User: The site on this target mixes charged and polar helix surfaces with a loop near the N-terminus and a few hydrophobic side chains. Which of those groups should a binder pair with, and which should it simply cover? The target is large ribosomal subunit protein uL29 from Leptonema, and the binder is a nanobody.

Target sequence: MATKVKMKDLSSADLQNQLESLRTELREARFQFGITRTITNPARVRKAKKDISRILTLLHERNRKGSN

Starting nanobody: QVQLVETGGGLVQAGGSLRLSCAASGRIPIPPIMAWFRQAPGTEREFVALITVSGKTYYADSVKGRFVISRDNDKNMAYLQMNSLKSEDTAIYYCGAVHYISEDFEPIERNFDYWGQGTQVTVSS

Predicted structure:
């Protein structure tokens, strides 16, 4: 049976770390596009943006509920 | 780029213990999520254990209660303490890393961004 790790079960500290990692990845992709005029992995860029949005939603919900 | 180097493999008798280390180096502005996998001849690389940056741990059923994953974020190290070793634990053990977990993340080989070269663990009967 495959183990799953759910984003919603991560600590707020883990979510903040992931947010910074994803933002760094997007900054690097934008920099490389400015140099090469190609996007090396467009699907990964789209997924990163989607994951950022989900992380922000989870963090916002936790702030509204008092940092659970 | 992140480089991973495993150490600590070797030959050990059944019932014994061994501790693996994985050093992460390179450009690491934010510590990655780290995991151990293993591969025996004729099999696919199988999940062993995962540890998040904050220290949450996940284990494959086959090693739960015997193996303990840990990390030192200041040193960018992950460790795998393997106790009560069995012959079926014989494999090449690989350290893997990923910077973030997507929704409903499965800890399978293709979902990790970086891999070490592996270290052989051989458990003799």
């Amino acid at each position: 049976m495959a183990t799953k790790v759910k984003m919603k079960d991560l600590s707020s500290a883990d979510l903040q770390n992931q947010l910074e990692s994803l933002r760094t990845e997007l900054r690097e992709a934008r920099f490389q596009f400015g140099i090469t005029r190609t996007i090396t992995n467009p699907a990964r860029v789209r997924k990163a943006k989607k994951d950022i949005s989900r992380i922000l939603t989870l963090l916002h919900e936790r702030n509204r509920k008092g940092s659970n | 780029q992140v480089q991973l180097v495993e150490t600590g493999g070797g030959l050990v008798q059944a019932g014994g213990s061994l501790r693996l280390s994985c050093a992460a180096s390179g450009r690491i502005p934010i510590p990655p999520i780290m995991a151990w996998f293993r591969q025996a001849p004729g099999t696919e690389r199988e999940f062993v254990a995962l540890i998040t940056v904050s220290g949450k741990t996940y284990y494959a059923d086959s090693v739960k209660g015997r193996f303990v994953i840990s990390r030192d974020n200041d040193k960018n190290m992950a460790y795998l303490q393997m106790n009560s070793l069995k012959s079926e634990d014989t494999a090449i053990y690989y350290c893997g890393a990923v910077h973030y977990i997507s929704e409903d993340f499965e800890p399978i080989e293709r979902n990790f961004d970086y891999w070490g070269q592996g270290t052989q663990v051989t458990v003799s009967s």

Numbering runs sequentially along each chain rather than by an antibody scheme. Each candidate carries a substitution in the incumbent, the best design so far. What can you tell me about them?

Model: Every structure and effect here comes from comparing computed models, with nothing measured. At the start, the nanobody's CDR1 lies against target N17, E20 and S21, and CDR2 gathers around target D14. CDR3 runs along the target's N-terminal loop and also reaches the helices.

User: What is the predicted binding consequence of I30V?

Model: None. Valine in CDR1 rests against target N17, E20 and S21 just as isoleucine does, so the extra carbon appears dispensable. The starting design remains the incumbent.

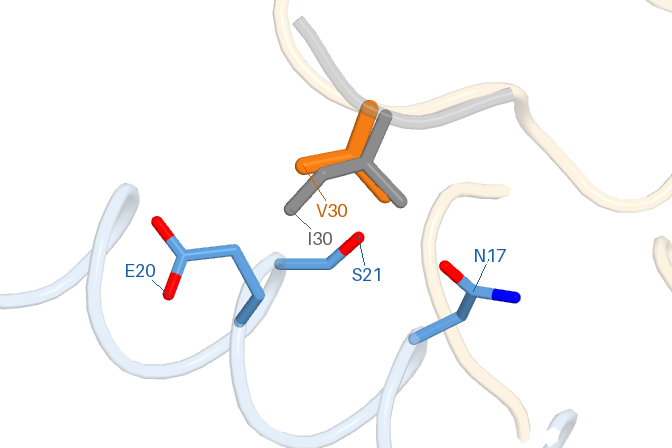
I30V beside target N17, E20 and S21, with the old side chain in grey, the new one in orange and target residues in blue. Throughout, dashed lines are the polar contacts of just the one model drawn; the text follows the consensus of the predictions, so the two can differ.

User: Is D113W predicted to outperform the incumbent?

Model: No, they perform alike. This CDR3 aspartate forms a salt bridge with target R44, whereas tryptophan lies against that arginine, and binder Y100 gains contact with target E25. The new packing may offset the lost charge pair. The aspartate stays.

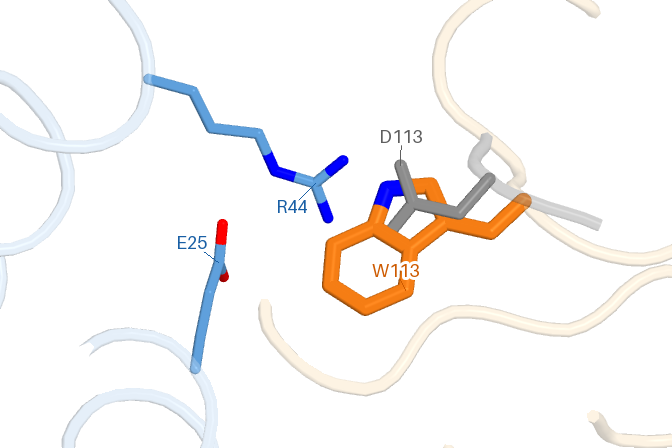
D113W with target E25 and R44.

User: What is the expected binding outcome of R110E?

Model: Probably unchanged binding. Neither residue at this CDR3 position keeps a lasting contact with the target, which likely explains why even a charge reversal goes unnoticed. It is not adopted.

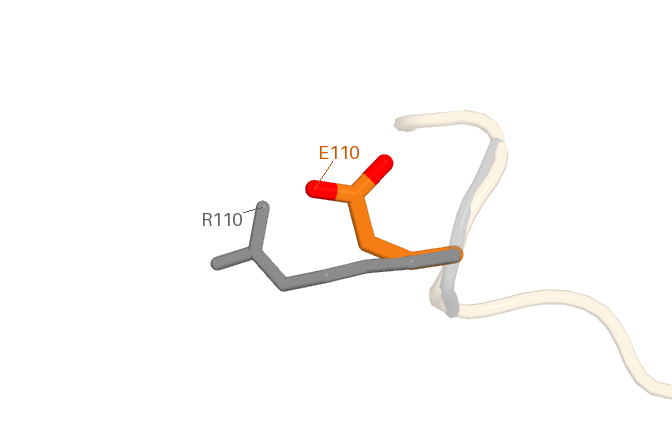
R110E, with no target residue near enough to draw.

User: Does R27Y favour binding or disfavour it in the models?

Model: Neither, it seems. The CDR1 arginine only grazes target T24, and tyrosine finds no stable partner, so little is lost or gained. The incumbent stands.

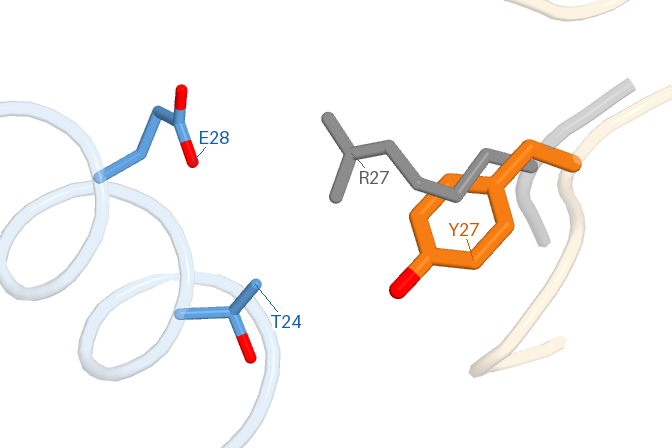
R27Y with target T24 and E28.

User: Would you expect I101V to help this binder engage the target?

Model: No, predicted engagement seems unaffected. In CDR3, isoleucine touches target V5 and L10 while its backbone hydrogen-bonds to Q18. The shorter valine loses V5 but retains the rest, and binder T52 settles against target D14. The trimming is tolerated but not kept.

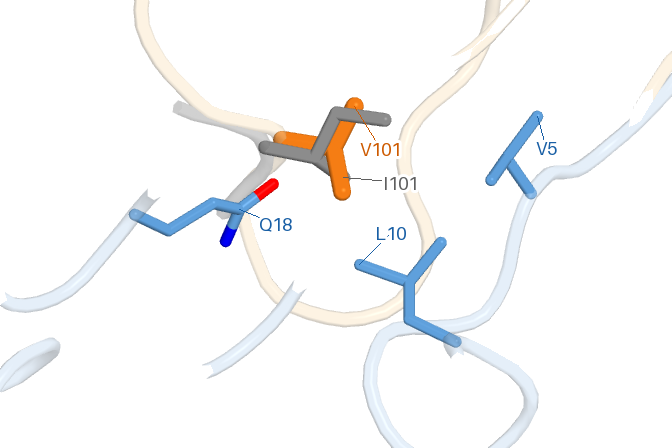
I101V with target V5, L10 and Q18.

User: Give me a verdict on the modelled effect of R27V on binding.

Model: None. Like tyrosine, valine gives up the glancing contact with target T24 and forms no firm replacement, though binder T52 again meets target D14. Charged, aromatic and small aliphatic residues all fare similarly, suggesting that position 27 is peripheral. Arginine remains.

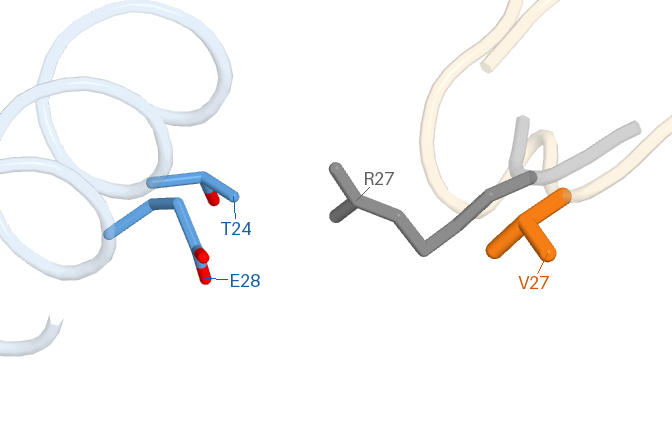
R27V with target T24 and E28.

User: Does E103D beat the incumbent in the predictions?

Model: No, they come out about level. The CDR3 glutamate lies along target R54 and forms a salt bridge with it. Aspartate preserves the bridge and trades that packing for contact with target M7, including a hydrogen bond to its backbone. Either acid seems to fit, and glutamate stays.

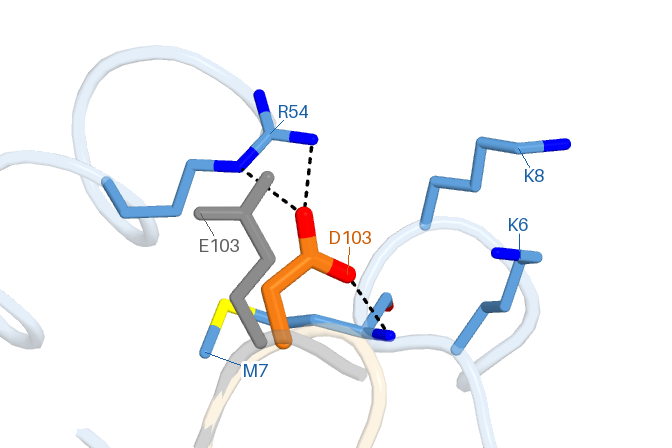
E103D with target K6, M7, K8 and R54.

User: What binding outcome should I expect from S102R?

Model: Probably no change. The CDR3 serine hydrogen-bonds to target K47, while arginine forms a salt bridge with target D51 instead, and binder T52 gains contact with D14. Charged groups pay to shed water, so exchanging one polar partnership for another may yield little. The starting design is still the incumbent.

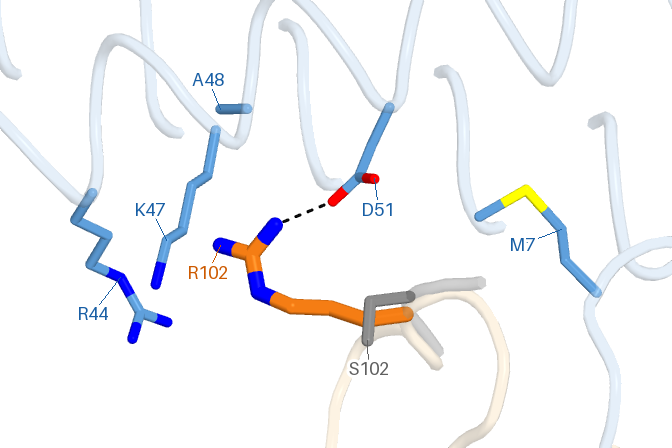
S102R with target M7, R44, K47, A48 and D51.

User: Is I101L predicted to favour binding or disfavour it?

Model: It favours it. Leucine has the same partners as isoleucine: target V5 and L10, plus the backbone hydrogen bond to Q18. Elsewhere, binder E103 gains contact with M7 but loses its salt bridge to R54, and binder I30 slips off N17. These contacts do not clearly explain the gain, though leucine's branching, further from the backbone, may fit the hydrophobic patch better. This candidate becomes the incumbent.

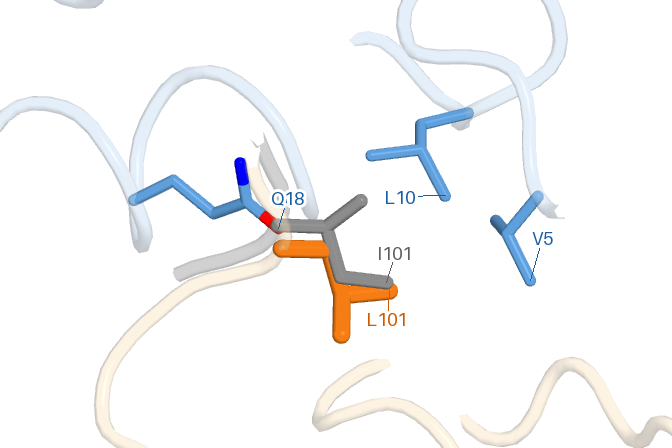
I101L with target V5, L10 and Q18.

User: Should K56I help the binder engage the target?

Model: Yes, it is expected to help. In the incumbent, this CDR2 lysine only brushes target D9 and D14, whereas isoleucine nestles against L10 and S11. CDR3 also gains hydrogen bonds, from E103 to the backbone of target M7 and between the backbones of D104 and target V5, and D104 leans on target K6. Covering L10 plausibly offers more than dangling a charge near acids. K56I joins I101L in the incumbent.

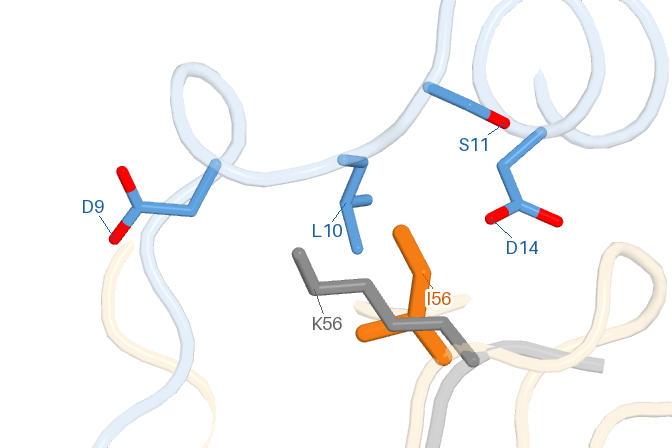
K56I with target D9, L10, S11 and D14.

User: What is the computed binding consequence of S54K?

Model: Decline. The CDR2 serine hydrogen-bonds to target S11 and D14. Lysine keeps the backbone bond to D14, but its side chain merely lies across A13 and D14, without a salt bridge. A short, well-placed hydroxyl apparently suits this spot better than a long positive side chain. Serine is retained.

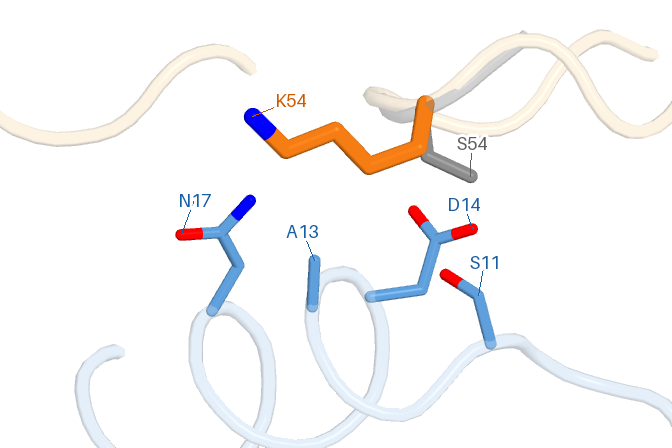
S54K with target S11, A13, D14 and N17.

User: Does Y100R outperform the incumbent in the models?

Model: No, they perform alike. The CDR3 tyrosine rests on target Q18 and L22. Arginine touches L22, R44 and A48 and forms salt bridges with E25 and D51, but brings its charge close to R44. Other contacts shift too: binder F47 and L50 meet the target's N-terminal loop, H99 switches its backbone bond from target S21 to Q18, and E103 leaves M7. Repulsion and rearrangement may cancel the new attractions. Tyrosine stays.

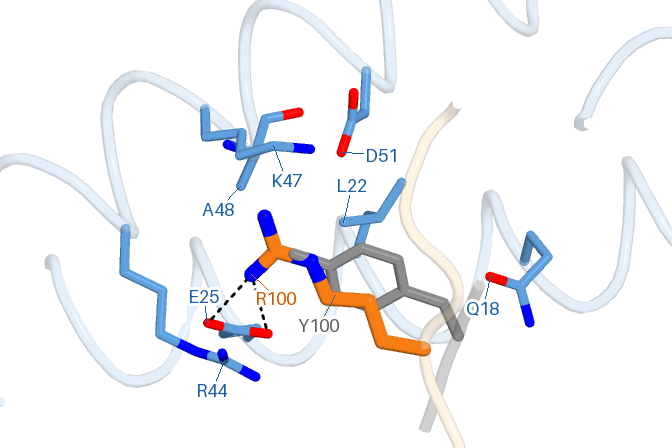
Y100R with target Q18, L22, E25, R44, K47, A48 and D51.

User: What is the expected outcome for binding with Y59N?

Model: Probably unchanged binding. This CDR2 tyrosine just skims target T3, and asparagine makes no persistent contact, so the ring seems to contribute little to the interface. The incumbent is unchanged.

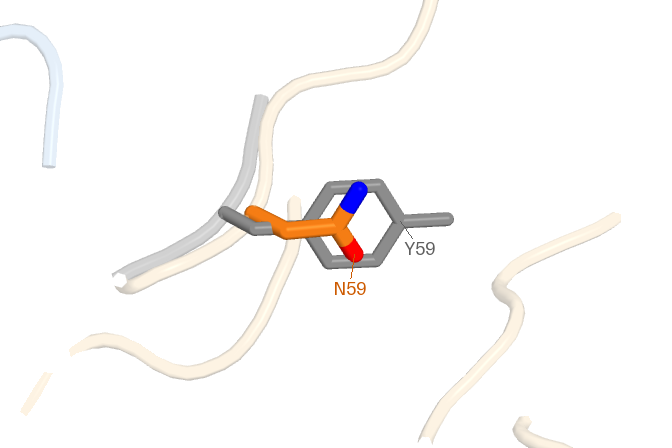
Y59N, with no target residue within drawing distance.

User: Do the predictions have S102E favouring binding or disfavouring it?

Model: Disfavouring it. By now, the serine makes only fleeting contact with target V5, M7, K47 and D51. Glutamate lies against K47 without forming a salt bridge. An acid may be unwelcome near target D51, which would fit the earlier tolerance of arginine here. Serine stays.

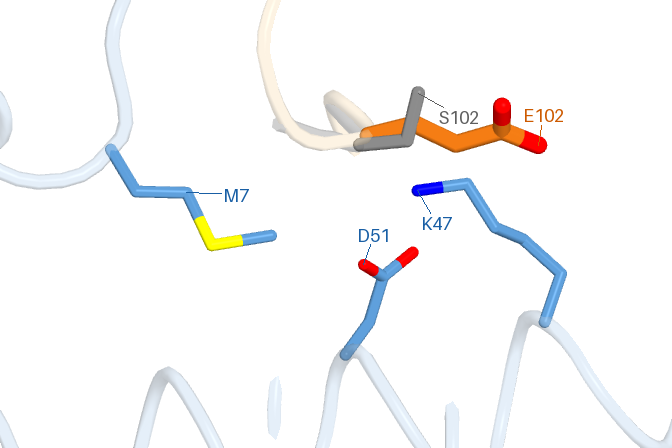
S102E with target M7, K47 and D51.

User: Would you expect P107S to help engagement?

Model: No, it is predicted to hinder it severely. The CDR3 proline sits against target T3, and serine has no steady contact. Binder D104 also loses its backbone pairing with target V5, H99 its bond to S21, and E103 its contact with R54. New contacts from binder F47 to T3, and from S102 and D104 to K47, do not compensate. Such widespread change suggests that proline's rigid ring holds CDR3 in shape. The proline is kept.

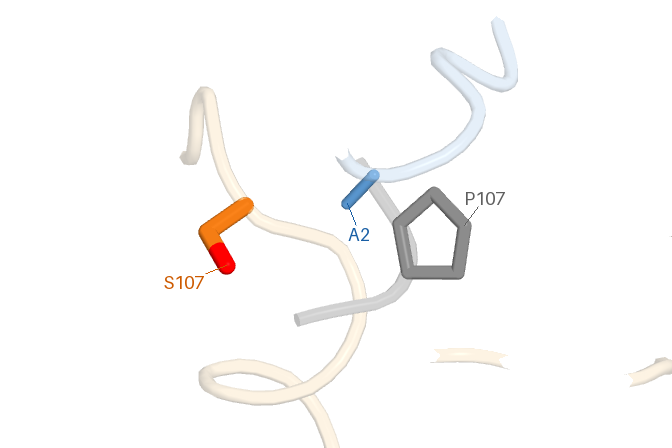
P107S with target A2, the old binder laid onto the new pose.

User: Which verdict describes the predicted effect of Y58K on binding?

Model: Decline. The CDR2 tyrosine covers target T3 and V5, while lysine reaches only V5. Hydrogen bonds from binder H99 to S21, E103 to M7 and D104 to V5 disappear as well. The broad ring probably supports the target's loop in a way that a slender, charged chain cannot. Tyrosine remains.

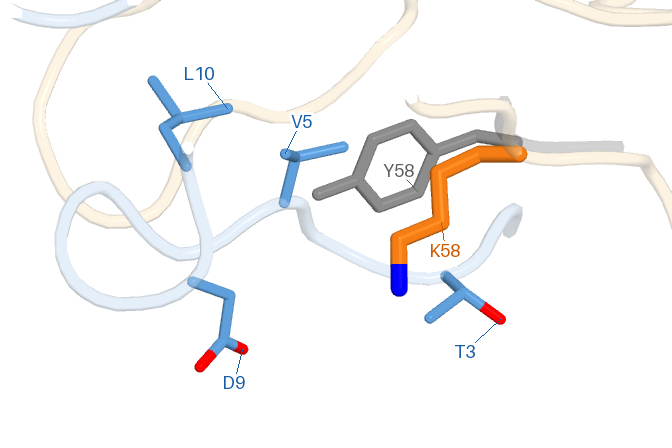
Y58K with target T3, V5, D9 and L10.

User: Is I56N expected to outperform the incumbent?

Model: No, it underperforms. Asparagine exchanges isoleucine's packing against target L10 and S11 for a hydrogen bond to D14. Binder V53 gains contact with N17, but E103 and D104 lose their hydrogen bonds to the target's backbone, and F105 loses its packing against V5. Isoleucine outranks both lysine and asparagine, which points to a preference for hydrophobic cover here, so it stays.

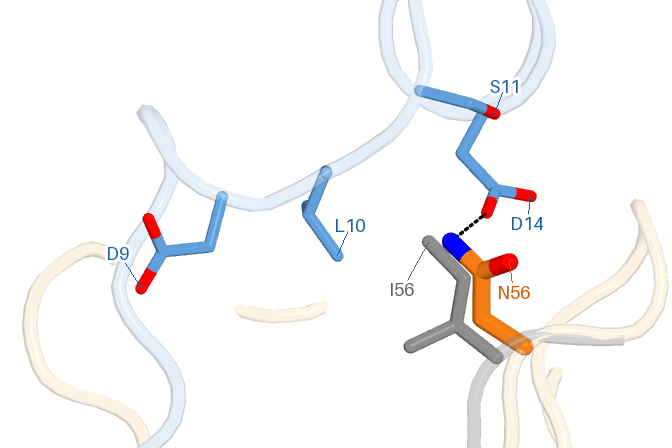
I56N with target D9, L10, S11 and D14.

User: What is the expected binding outcome of H99P?

Model: Probably improved binding. Histidine and proline at this CDR3 position both hydrogen-bond to target S21 through the backbone. The differences lie nearby: binder Y100 now touches target E25 and hydrogen-bonds to it, and E103 gains contact with K6. Proline may restrict the loop to a shape that presents these neighbours well. The substitution is carried forward.

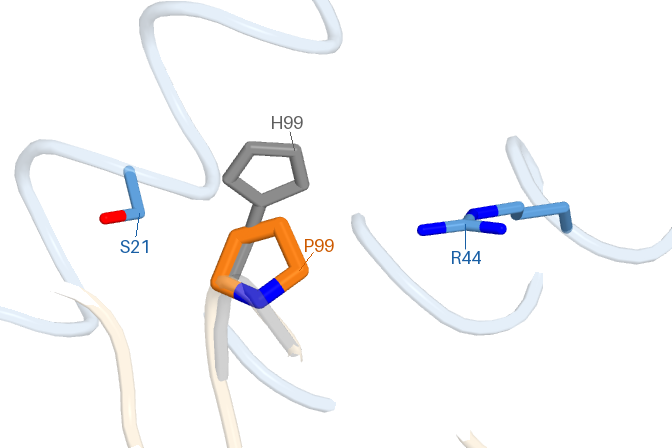
H99P with target S21 and R44.

User: Which design is best overall?

Model: The one carrying K56I+H99P+I101L. Its predicted binding is far better than that of the starting design, although confidence in the modelled interface is only moderate.

Final nanobody: QVQLVETGGGLVQAGGSLRLSCAASGRIPIPPIMAWFRQAPGTEREFVALITVSGITYYADSVKGRFVISRDNDKNMAYLQMNSLKSEDTAIYYCGAVPYLSEDFEPIERNFDYWGQGTQVTVSS

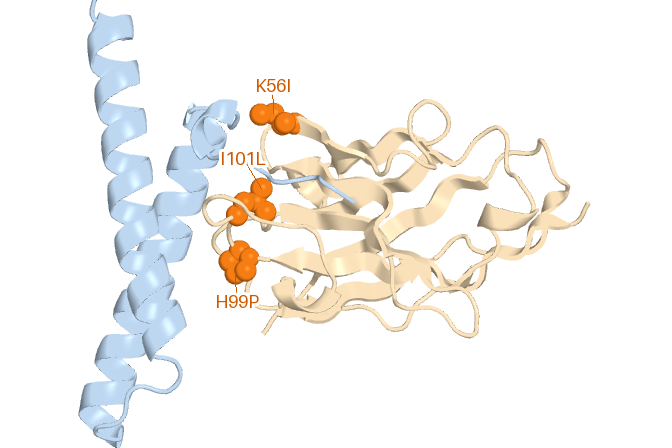
The whole final complex, with the target in pale blue, the binder in pale orange and side chains that differ from the start as orange spheres.

User: So what does this target want from a binder?

Model: The predictions favour nonpolar cover around target T3, V5 and L10, with isoleucine at binder position 56, the tyrosine ring at 58 and leucine at 101. Alongside, binder D104 and F105 pair their backbones with target V5, and D104 forms a salt bridge with K6. Prolines are favoured at 99 and especially 107, probably because they shape CDR3.

At target D14, the models favour short hydrogen-bonding groups, with binder S54 supported by T52 and the backbone of V53. Binder Y100 covers target Q18, L22 and E25, although arginine serves about as well there. Positions 27, 30, 59, 103, 110 and 113 tolerate the substitutions tried, and the new salt bridges from positions 100 and 102 bring no predicted gain.

The changes to avoid, on these predictions, are lysine at 54 or 58, lysine or asparagine at 56, glutamate at 102 and, above all, serine in place of the proline at 107.